# Side-chain requirements of a minibinder against a HIT domain-containing protein

The starting design was a 64-residue, three-helix minibinder that rested mainly through its third helix on the target, a eukaryotic HIT domain-containing protein.

Target sequence: MSDEVAAAKEAAQAYKSSDGDGAGPATVFDKILSGEWSSNKVHEDDLALAFRDISPQAPVHVIVIPKHRDGLTKLSNAREDQKDILGHLMYVAQMVGKKECPEGFRIVINDGEHGAQSVYHLHIHVLGGRQMGWPPG

Starting design: GKMTRRERLYKWAFEQAKEFADTMSEEEALKVFNKRLKEYTKNPELRTEIAFAFQHFLRELKSQ

Computed backbone of the complex, before any changes:
């Protein structure tokens, strides 16, 4: 019997069992925020973390996340009292984009299944370092 | 089996990390794994998740 199969199932189950509170299940970004999983960080403050995507879709691909999910599993779950954190995330995204992509960049937020979201922790993609195509998607 | 697609991807990532841990650097292993991962799924956010898991598994195995 393969010990590799058992170890993989336990790893996948441990990931699921570390689910967050009632705001939604824990995600890979929770592992990165806790430091359990490594990341190449490009910006960090009290409210936000920005790190390089390890499977990039462009020469520059940075992910910007809030440190506290606070029900923000997706953009469309935002409450009116969360305008300040949304504004802060956008500010960090443009700061990264301006610094890393002097010829221009694209910011993408995926929402829900048709928005191609599969990690349900609000995140902003900053994409650049090449000509971006149009239309998107 | 009753493994979900996500569970199968985690298993495969771990198997790849075991194969690469003693044979190549982390940098080269990530390049090879990401290339293979694109064949497994077209979903880029899922690829991000699985690639981070692969890096974690690889570092754990190399540290033993």
């Amino acid at each position: 019997m393969s010990d590799e199969v058992a170890a993989a199932k336990e790893a996948a189950q441990a990931y699921k069992s570390s689910d967050g509170d009632g705001a939604g299940p824990a995600t890979v970004f929770d592992k990165i925020l806790s430091g359990e999983w490594s990341s190449n960080k490009v910006h960090e403050d009290d409210l936000a973390l920005a790190f390089r995507d390890i499977s990039p879709q462009a020469p520059v691909h940075v992910i910007v996340i809030p440190k506290h999910r606070d029900g923000l599993t997706k953009l469309s779950n935002a409450r009116e009292d969360q305008k300040d954190i949304l504004g802060h995330l956008m500010y960090v995204a443009q700061m990264v984009g301006k610094k890393e992509c002097p010829e221009g960049f694209r910011i993408v937020i995926n929402d829900g299944e048709h928005g191609a979201q599969s990690v349900y922790h609000l995140h902003i993609h900053v994409l650049g370092g090449r000509q971006m195509g149009w239309p998107p998607g | 089996g009753k493994m979900t697609r996500r569970e199968r991807l985690y298993k495969w990532a771990f198997e790849q990390a075991k194969e690469f841990a003693d044979t190549m650097s982390e940098e080269e292993a990530l390049k090879v794994f990401n290339k293979r991962l694109k064949e497994y799924t077209k979903n880029p956010e899922l690829r991000t998740e699985i690639a981070f898991a692969f890096q974690h598994f690889l570092r754990e195995l190399k540290s033993q």

From helix 3, binder Glu45 hydrogen-bonded to target Asn110, His123 and His125, while binder Phe52 lay in a largely hydrophobic patch that included target Val28, Ile32, Trp37, Phe51 and Ile54. Helix 1 leaned against the target's N-terminal helix, and helix 2 met the target loop carrying Ile54 and Ser55. All structures and outcomes described here were computational predictions assessed at the binding interface, not measurements.

## 1. Ala51→Thr

The helix 3 mutation Ala51→Thr gave a predicted gain and became the current lead. Alanine had only grazed target Ile54 and Ser55, whereas threonine settled against Ile54, suggesting that its branched side chain filled a small gap. At target Ser118, a hydrogen bond from binder Arg6 appeared and one from the backbone of binder Leu46 disappeared.

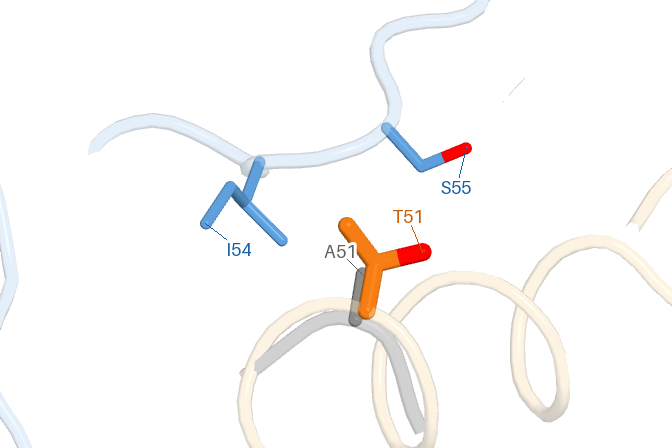
Ala51→Thr beside target Ile54 and Ser55, with the old side chain in gray, the new one in orange and target residues in blue. Throughout, dashed lines are the polar contacts of just the one model drawn; the description keeps to bonds found in a majority of the models.

## 2. Met3→Leu

Met3→Leu left predicted affinity essentially unchanged and was not kept. Both side chains reached from the binder's N-terminal loop to target Lys9, so either nonpolar residue seemed adequate for this contact.

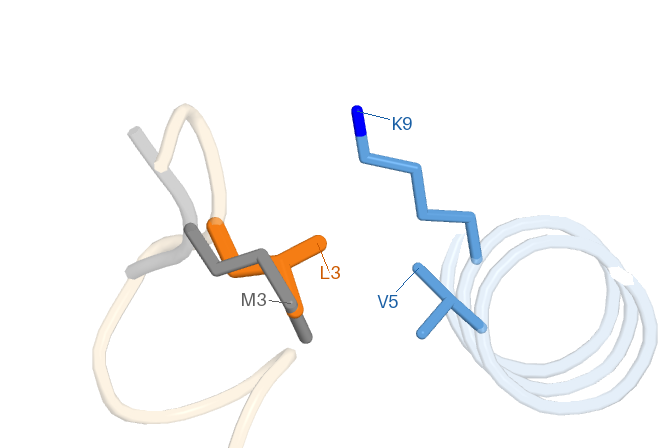
Met3→Leu near target Val5 and Lys9.

## 3. Glu7→Ala

With Glu7→Ala in helix 1, the design was expected to bind about as well as the current lead, which stayed in place. Contact with target Ala12 became marginal, while binder Thr4, Phe14 and Phe57 found new contacts near the target's N-terminus. Either the glutamate contributed little or these contacts compensated for its removal.

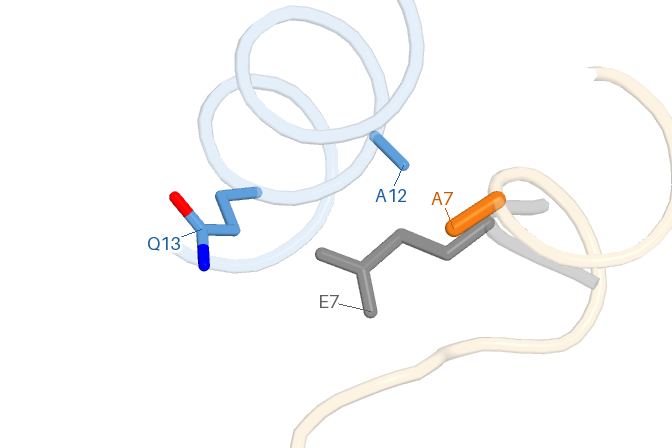
Glu7→Ala opposite target Ala12 and Gln13.

## 4. Leu46→Tyr

Leu46→Tyr, early in helix 3, caused a large predicted loss and was discarded. Tyrosine lay against target Ser118, which leucine had hardly reached, but binder Arg6 lost its hydrogen bond to that serine's side chain. Packing between binder Glu45 and target Asn110, and between binder Glu49 and target Tyr15, also disappeared. The bulky ring may have made its contact at its neighbours' expense.

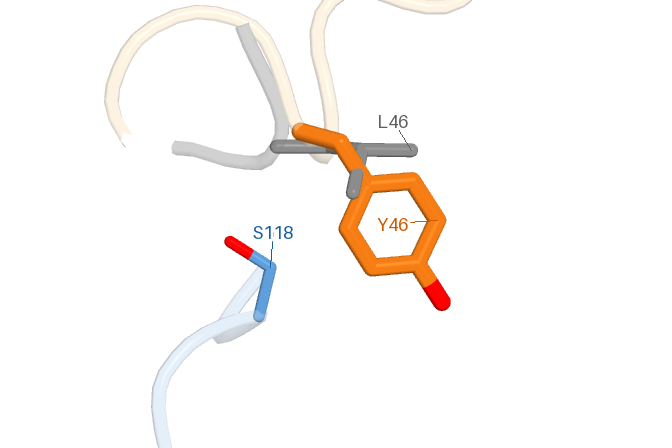
Leu46→Tyr next to target Ser118.

## 5. Arg59→Met

Arg59→Met made no appreciable difference to predicted affinity, and the current lead was retained. At this position, late in helix 3, a hydrogen bond to target Ser38 gave way to simple packing. Neither that bond nor the positive charge appeared essential.

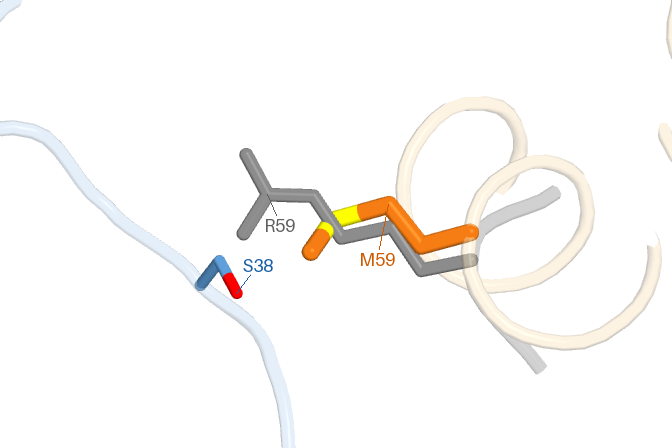
Arg59→Met beside target Ser38.

## 6. Glu49→Gln

The Glu49→Gln variant was expected to be a weaker binder and was set aside. In helix 3, glutamate had touched target Tyr15 and Val28 and hydrogen-bonded to the tyrosine. Glutamine kept the Val28 contact but left Tyr15 for target Val119 and the backbone of Ser118, while binder Arg6 lost its hydrogen bonds to that serine. Since the side chains were similar in size, charge or hydrogen-bonding pattern was the likelier cause.

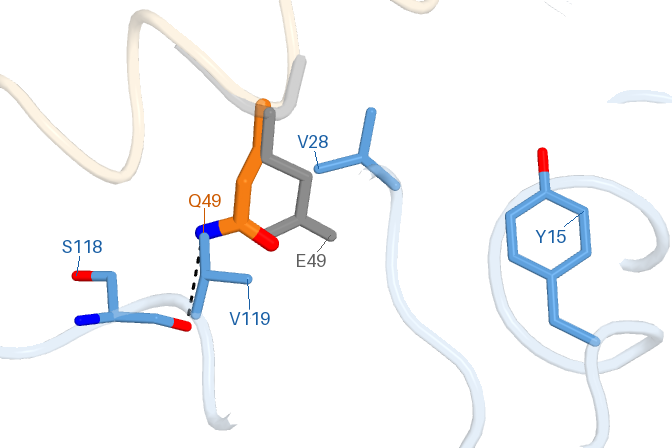
Glu49→Gln among target Tyr15, Val28, Ser118 and Val119.

## 7. Lys38→Arg + Arg47→Gln

The pair Lys38→Arg + Arg47→Gln was predicted to be neutral and was not adopted. In helix 2, where lysine had made no lasting contact, arginine hydrogen-bonded to target Ser55 and the backbone of Pro56. In helix 3, glutamine preserved the hydrogen bond to target Gln57. Losses elsewhere, including the bond from binder Arg6 to the target Ser118 side chain, may have offset the additions.

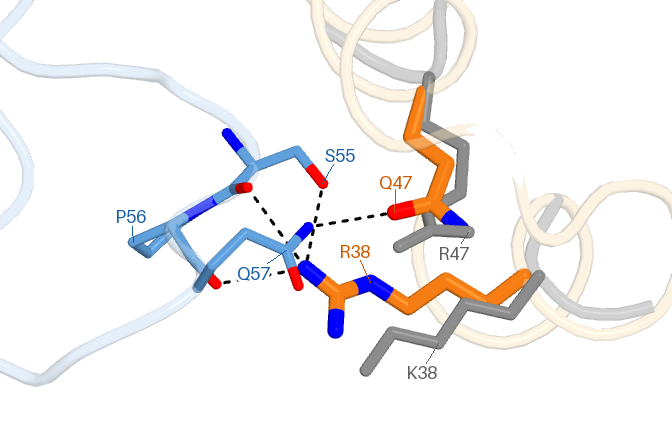
Lys38→Arg + Arg47→Gln along target Ser55, Pro56 and Gln57.

## 8. Asn34→Asp + Pro44→Ala

Together, Asn34→Asp + Pro44→Ala were expected to enhance affinity, and both joined Thr51 in the current lead. Aspartate in helix 2 kept the hydrogen bond to target Ser55, with less packing, and alanine at the start of helix 3 touched target Gln57 as proline had. These contacts did not explain the gain. A carboxylate might have accepted the serine's hydrogen bond more readily, or alanine might have eased the local backbone, but neither mutation was tested alone.

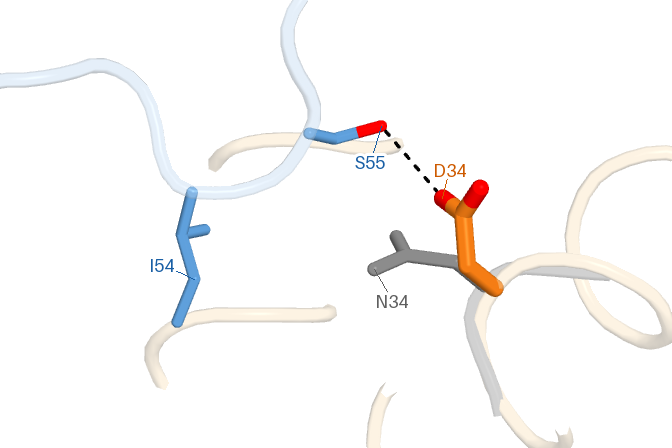
Asn34→Asp beside target Ile54 and Ser55.

## 9. Leu30→Trp + Glu49→Trp

A large predicted loss followed Leu30→Trp + Glu49→Trp, and the pair was dropped. The tryptophans kept the former partners: target Ile54 for position 30 in helix 2, and target Tyr15 and Val28 for position 49. However, side-chain hydrogen bonds from binder Arg6 to target Ser118 and from binder Asp34 to target Ser55 vanished. Added bulk or the missing charge could have unsettled the interface, although the two mutations' effects could not be separated.

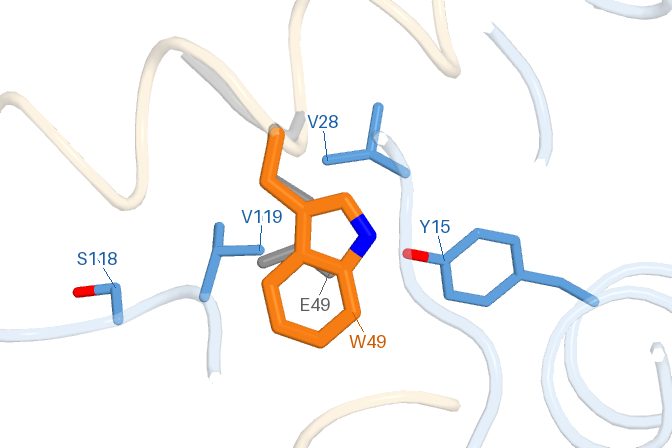
Glu49→Trp among target Tyr15, Val28, Ser118 and Val119.

## 10. Arg59→Gln

Predicted affinity held level with Arg59→Gln, so the current lead stood. Glutamine maintained the hydrogen bond to target Ser38, and binder Gln55 added one to that residue's backbone. Taken with the methionine variant, this suggested a tolerant position.

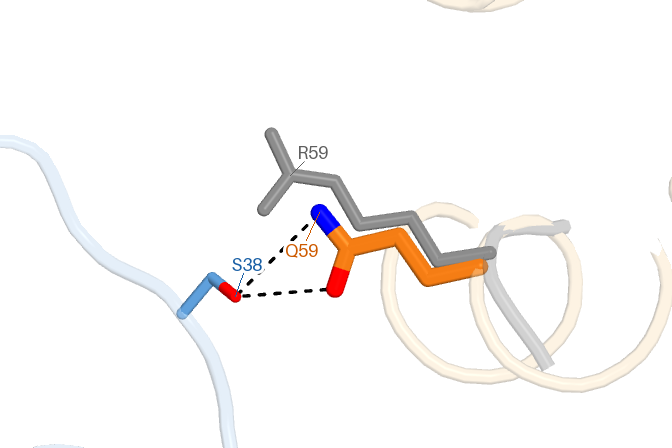
Arg59→Gln next to target Ser38.

## 11. Arg6→Thr + Phe52→Leu

Arg6→Thr + Phe52→Leu was expected to reduce affinity sharply and was rejected. In helix 1, threonine retained neither arginine's contact with target Tyr15 nor its hydrogen bonds to target Ser118. Leucine stayed in the hydrophobic patch but no longer reached target Ser39 or Phe51. Both smaller side chains gave up contacts, and either or both could have been responsible.

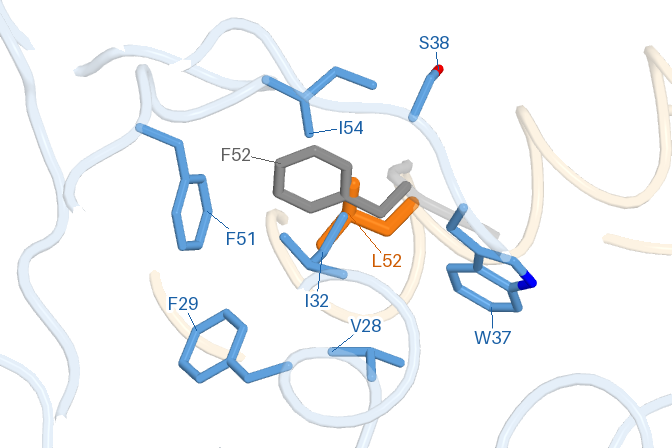
Phe52→Leu with surrounding target residues, including Val28, Ile32, Trp37, Phe51 and Ile54.

## 12. Lys38→Arg

Tested alone on the current lead, Lys38→Arg produced no clear predicted change and was not carried forward. Arginine again formed hydrogen bonds that lysine had lacked, to target Ser55 and the Pro56 backbone. Such polar contacts may have done little more than replace interactions with water.

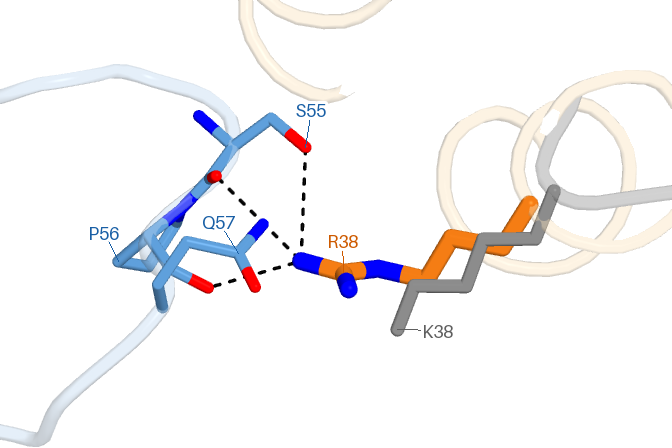
Lys38→Arg near target Ser55, Pro56 and Gln57.

## 13. Tyr10→Phe

Tyr10→Phe in helix 1 brought a predicted loss, and tyrosine was kept. It had lain across target Ala8, Ala11, Ala12 and Tyr15, whereas phenylalanine met only Ala12. Hydrogen bonds from binder Arg6 to target Ser118 and from binder His56 to the backbone of target Glu36 were also lost. The hydroxyl perhaps helped to position the ring, although it showed no hydrogen bond to the target itself.

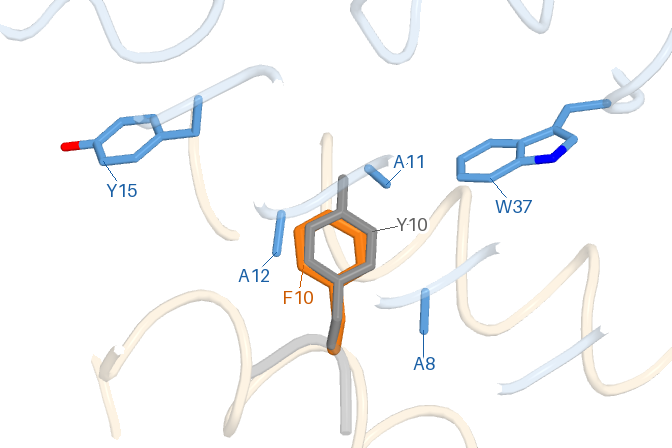
Tyr10→Phe with target Ala8, Ala11, Ala12, Tyr15 and Trp37.

## 14. Glu45→Asn

The design carrying Glu45→Asn was expected to be a much weaker binder and went no further. Glutamate had hydrogen-bonded to target Asn110, His123 and His125 and to the backbone of Ser118 and Val119. Asparagine bonded to target His125, Ala116 and Ser118, but the links to Asn110, His123 and Val119 were gone. A shorter, neutral side chain apparently could not span a pocket whose hydrogen-bond donors suited a carboxylate.

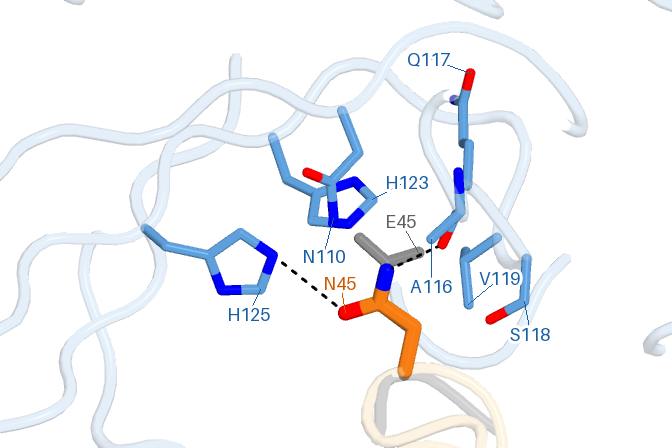
Glu45→Asn amid target Asn110, Ala116 to Val119, His123 and His125.

## 15. Asn43→Thr + Ala53→Leu

Combining Asn43→Thr + Ala53→Leu led to a large predicted loss, leaving the current lead unchanged. Position 43, in the loop before helix 3, remained at the fringe of target Ser118, and leucine contacted target Trp37 as alanine had. Binder His56 lost its hydrogen bond to target Glu36, as did binder Arg6 to the target Ser118 side chain. Leucine may have crowded the tryptophan, but an effect of the loop mutation could not be excluded.

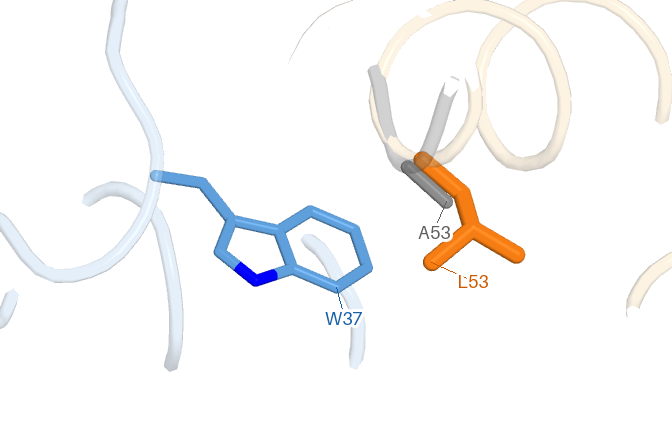
Ala53→Leu facing target Trp37.

## 16. Glu45→Lys + Leu46→Lys

Glu45→Lys + Leu46→Lys was expected to reduce affinity greatly and was not retained. Binder Lys45 formed a salt bridge with target Glu113 but abandoned the hydrogen bonds to target Asn110, His123 and His125. Binder Lys46, like leucine, only brushed target Ser118. The result was consistent with a need for glutamate in the pocket, though the second lysine may also have contributed.

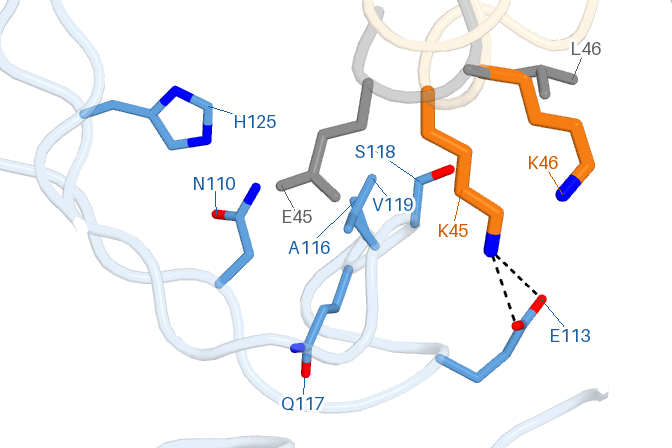
Glu45→Lys + Leu46→Lys with target residues including Asn110, Glu113, Ser118 and His125.

## 17. Glu49→Thr

Glu49→Thr resulted in a predicted loss and did not replace the current lead. Threonine preserved the contacts with target Tyr15 and Val28, and only the packing of binder Glu45 against target Gln117 disappeared, so the contacts explained little. Every replacement tried at position 49 had removed the carboxylate, which hinted that its charge mattered.

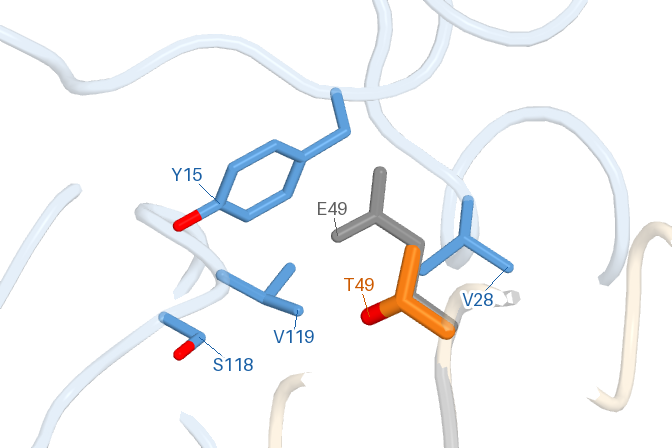
Glu49→Thr among target Tyr15, Val28, Ser118 and Val119.

## The final design and the target's preferences

The best design overall came from trial 8. It carried Asn34→Asp + Pro44→Ala + Ala51→Thr and was expected to be a stronger binder than the starting design, with a confidently predicted interface.

Final design: GKMTRRERLYKWAFEQAKEFADTMSEEEALKVFDKRLKEYTKNAELRTEITFAFQHFLRELKSQ

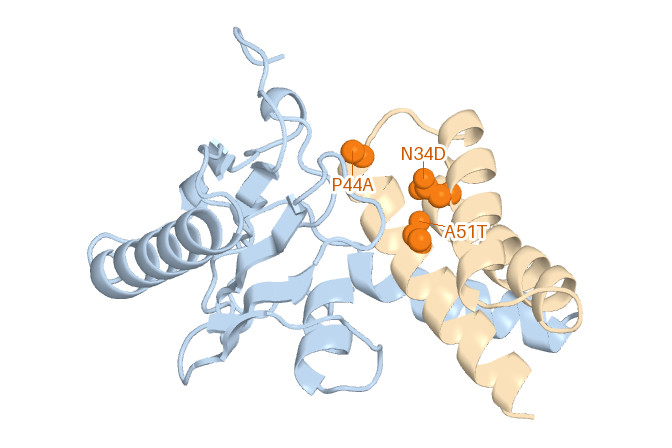
The final complex, with the target in pale blue, the binder in pale orange and the side chains that differ from the start as orange spheres.

The predictions favored a binder anchored through helix 3, with a long acidic side chain, Glu45, in the polar pocket of target Asn110, His123 and His125. An aromatic Phe52 appeared to suit the hydrophobic patch, and a long Arg6 bridged target Tyr15 and Ser118, although those two binder residues were changed only together. Tyrosine was preferred at binder position 10, along the target's N-terminal helix, and glutamate at position 49. The predicted gains arose beside the target loop from Ile54 to Gln57, with compact binder side chains: threonine at 51, and aspartate at 34 paired with alanine at 44.

Binder positions 3, 7, 38 and 59 tolerated the replacements tried, as did 47 within a pair, and extra hydrogen bonds alone did not ensure a predicted gain. The predictions disfavored removing the carboxylate at 45 or 49, removing the hydroxyl at 10, and placing tyrosine at 46. On the less certain evidence of paired mutations, they also argued against added bulk at 30, 49 and 53.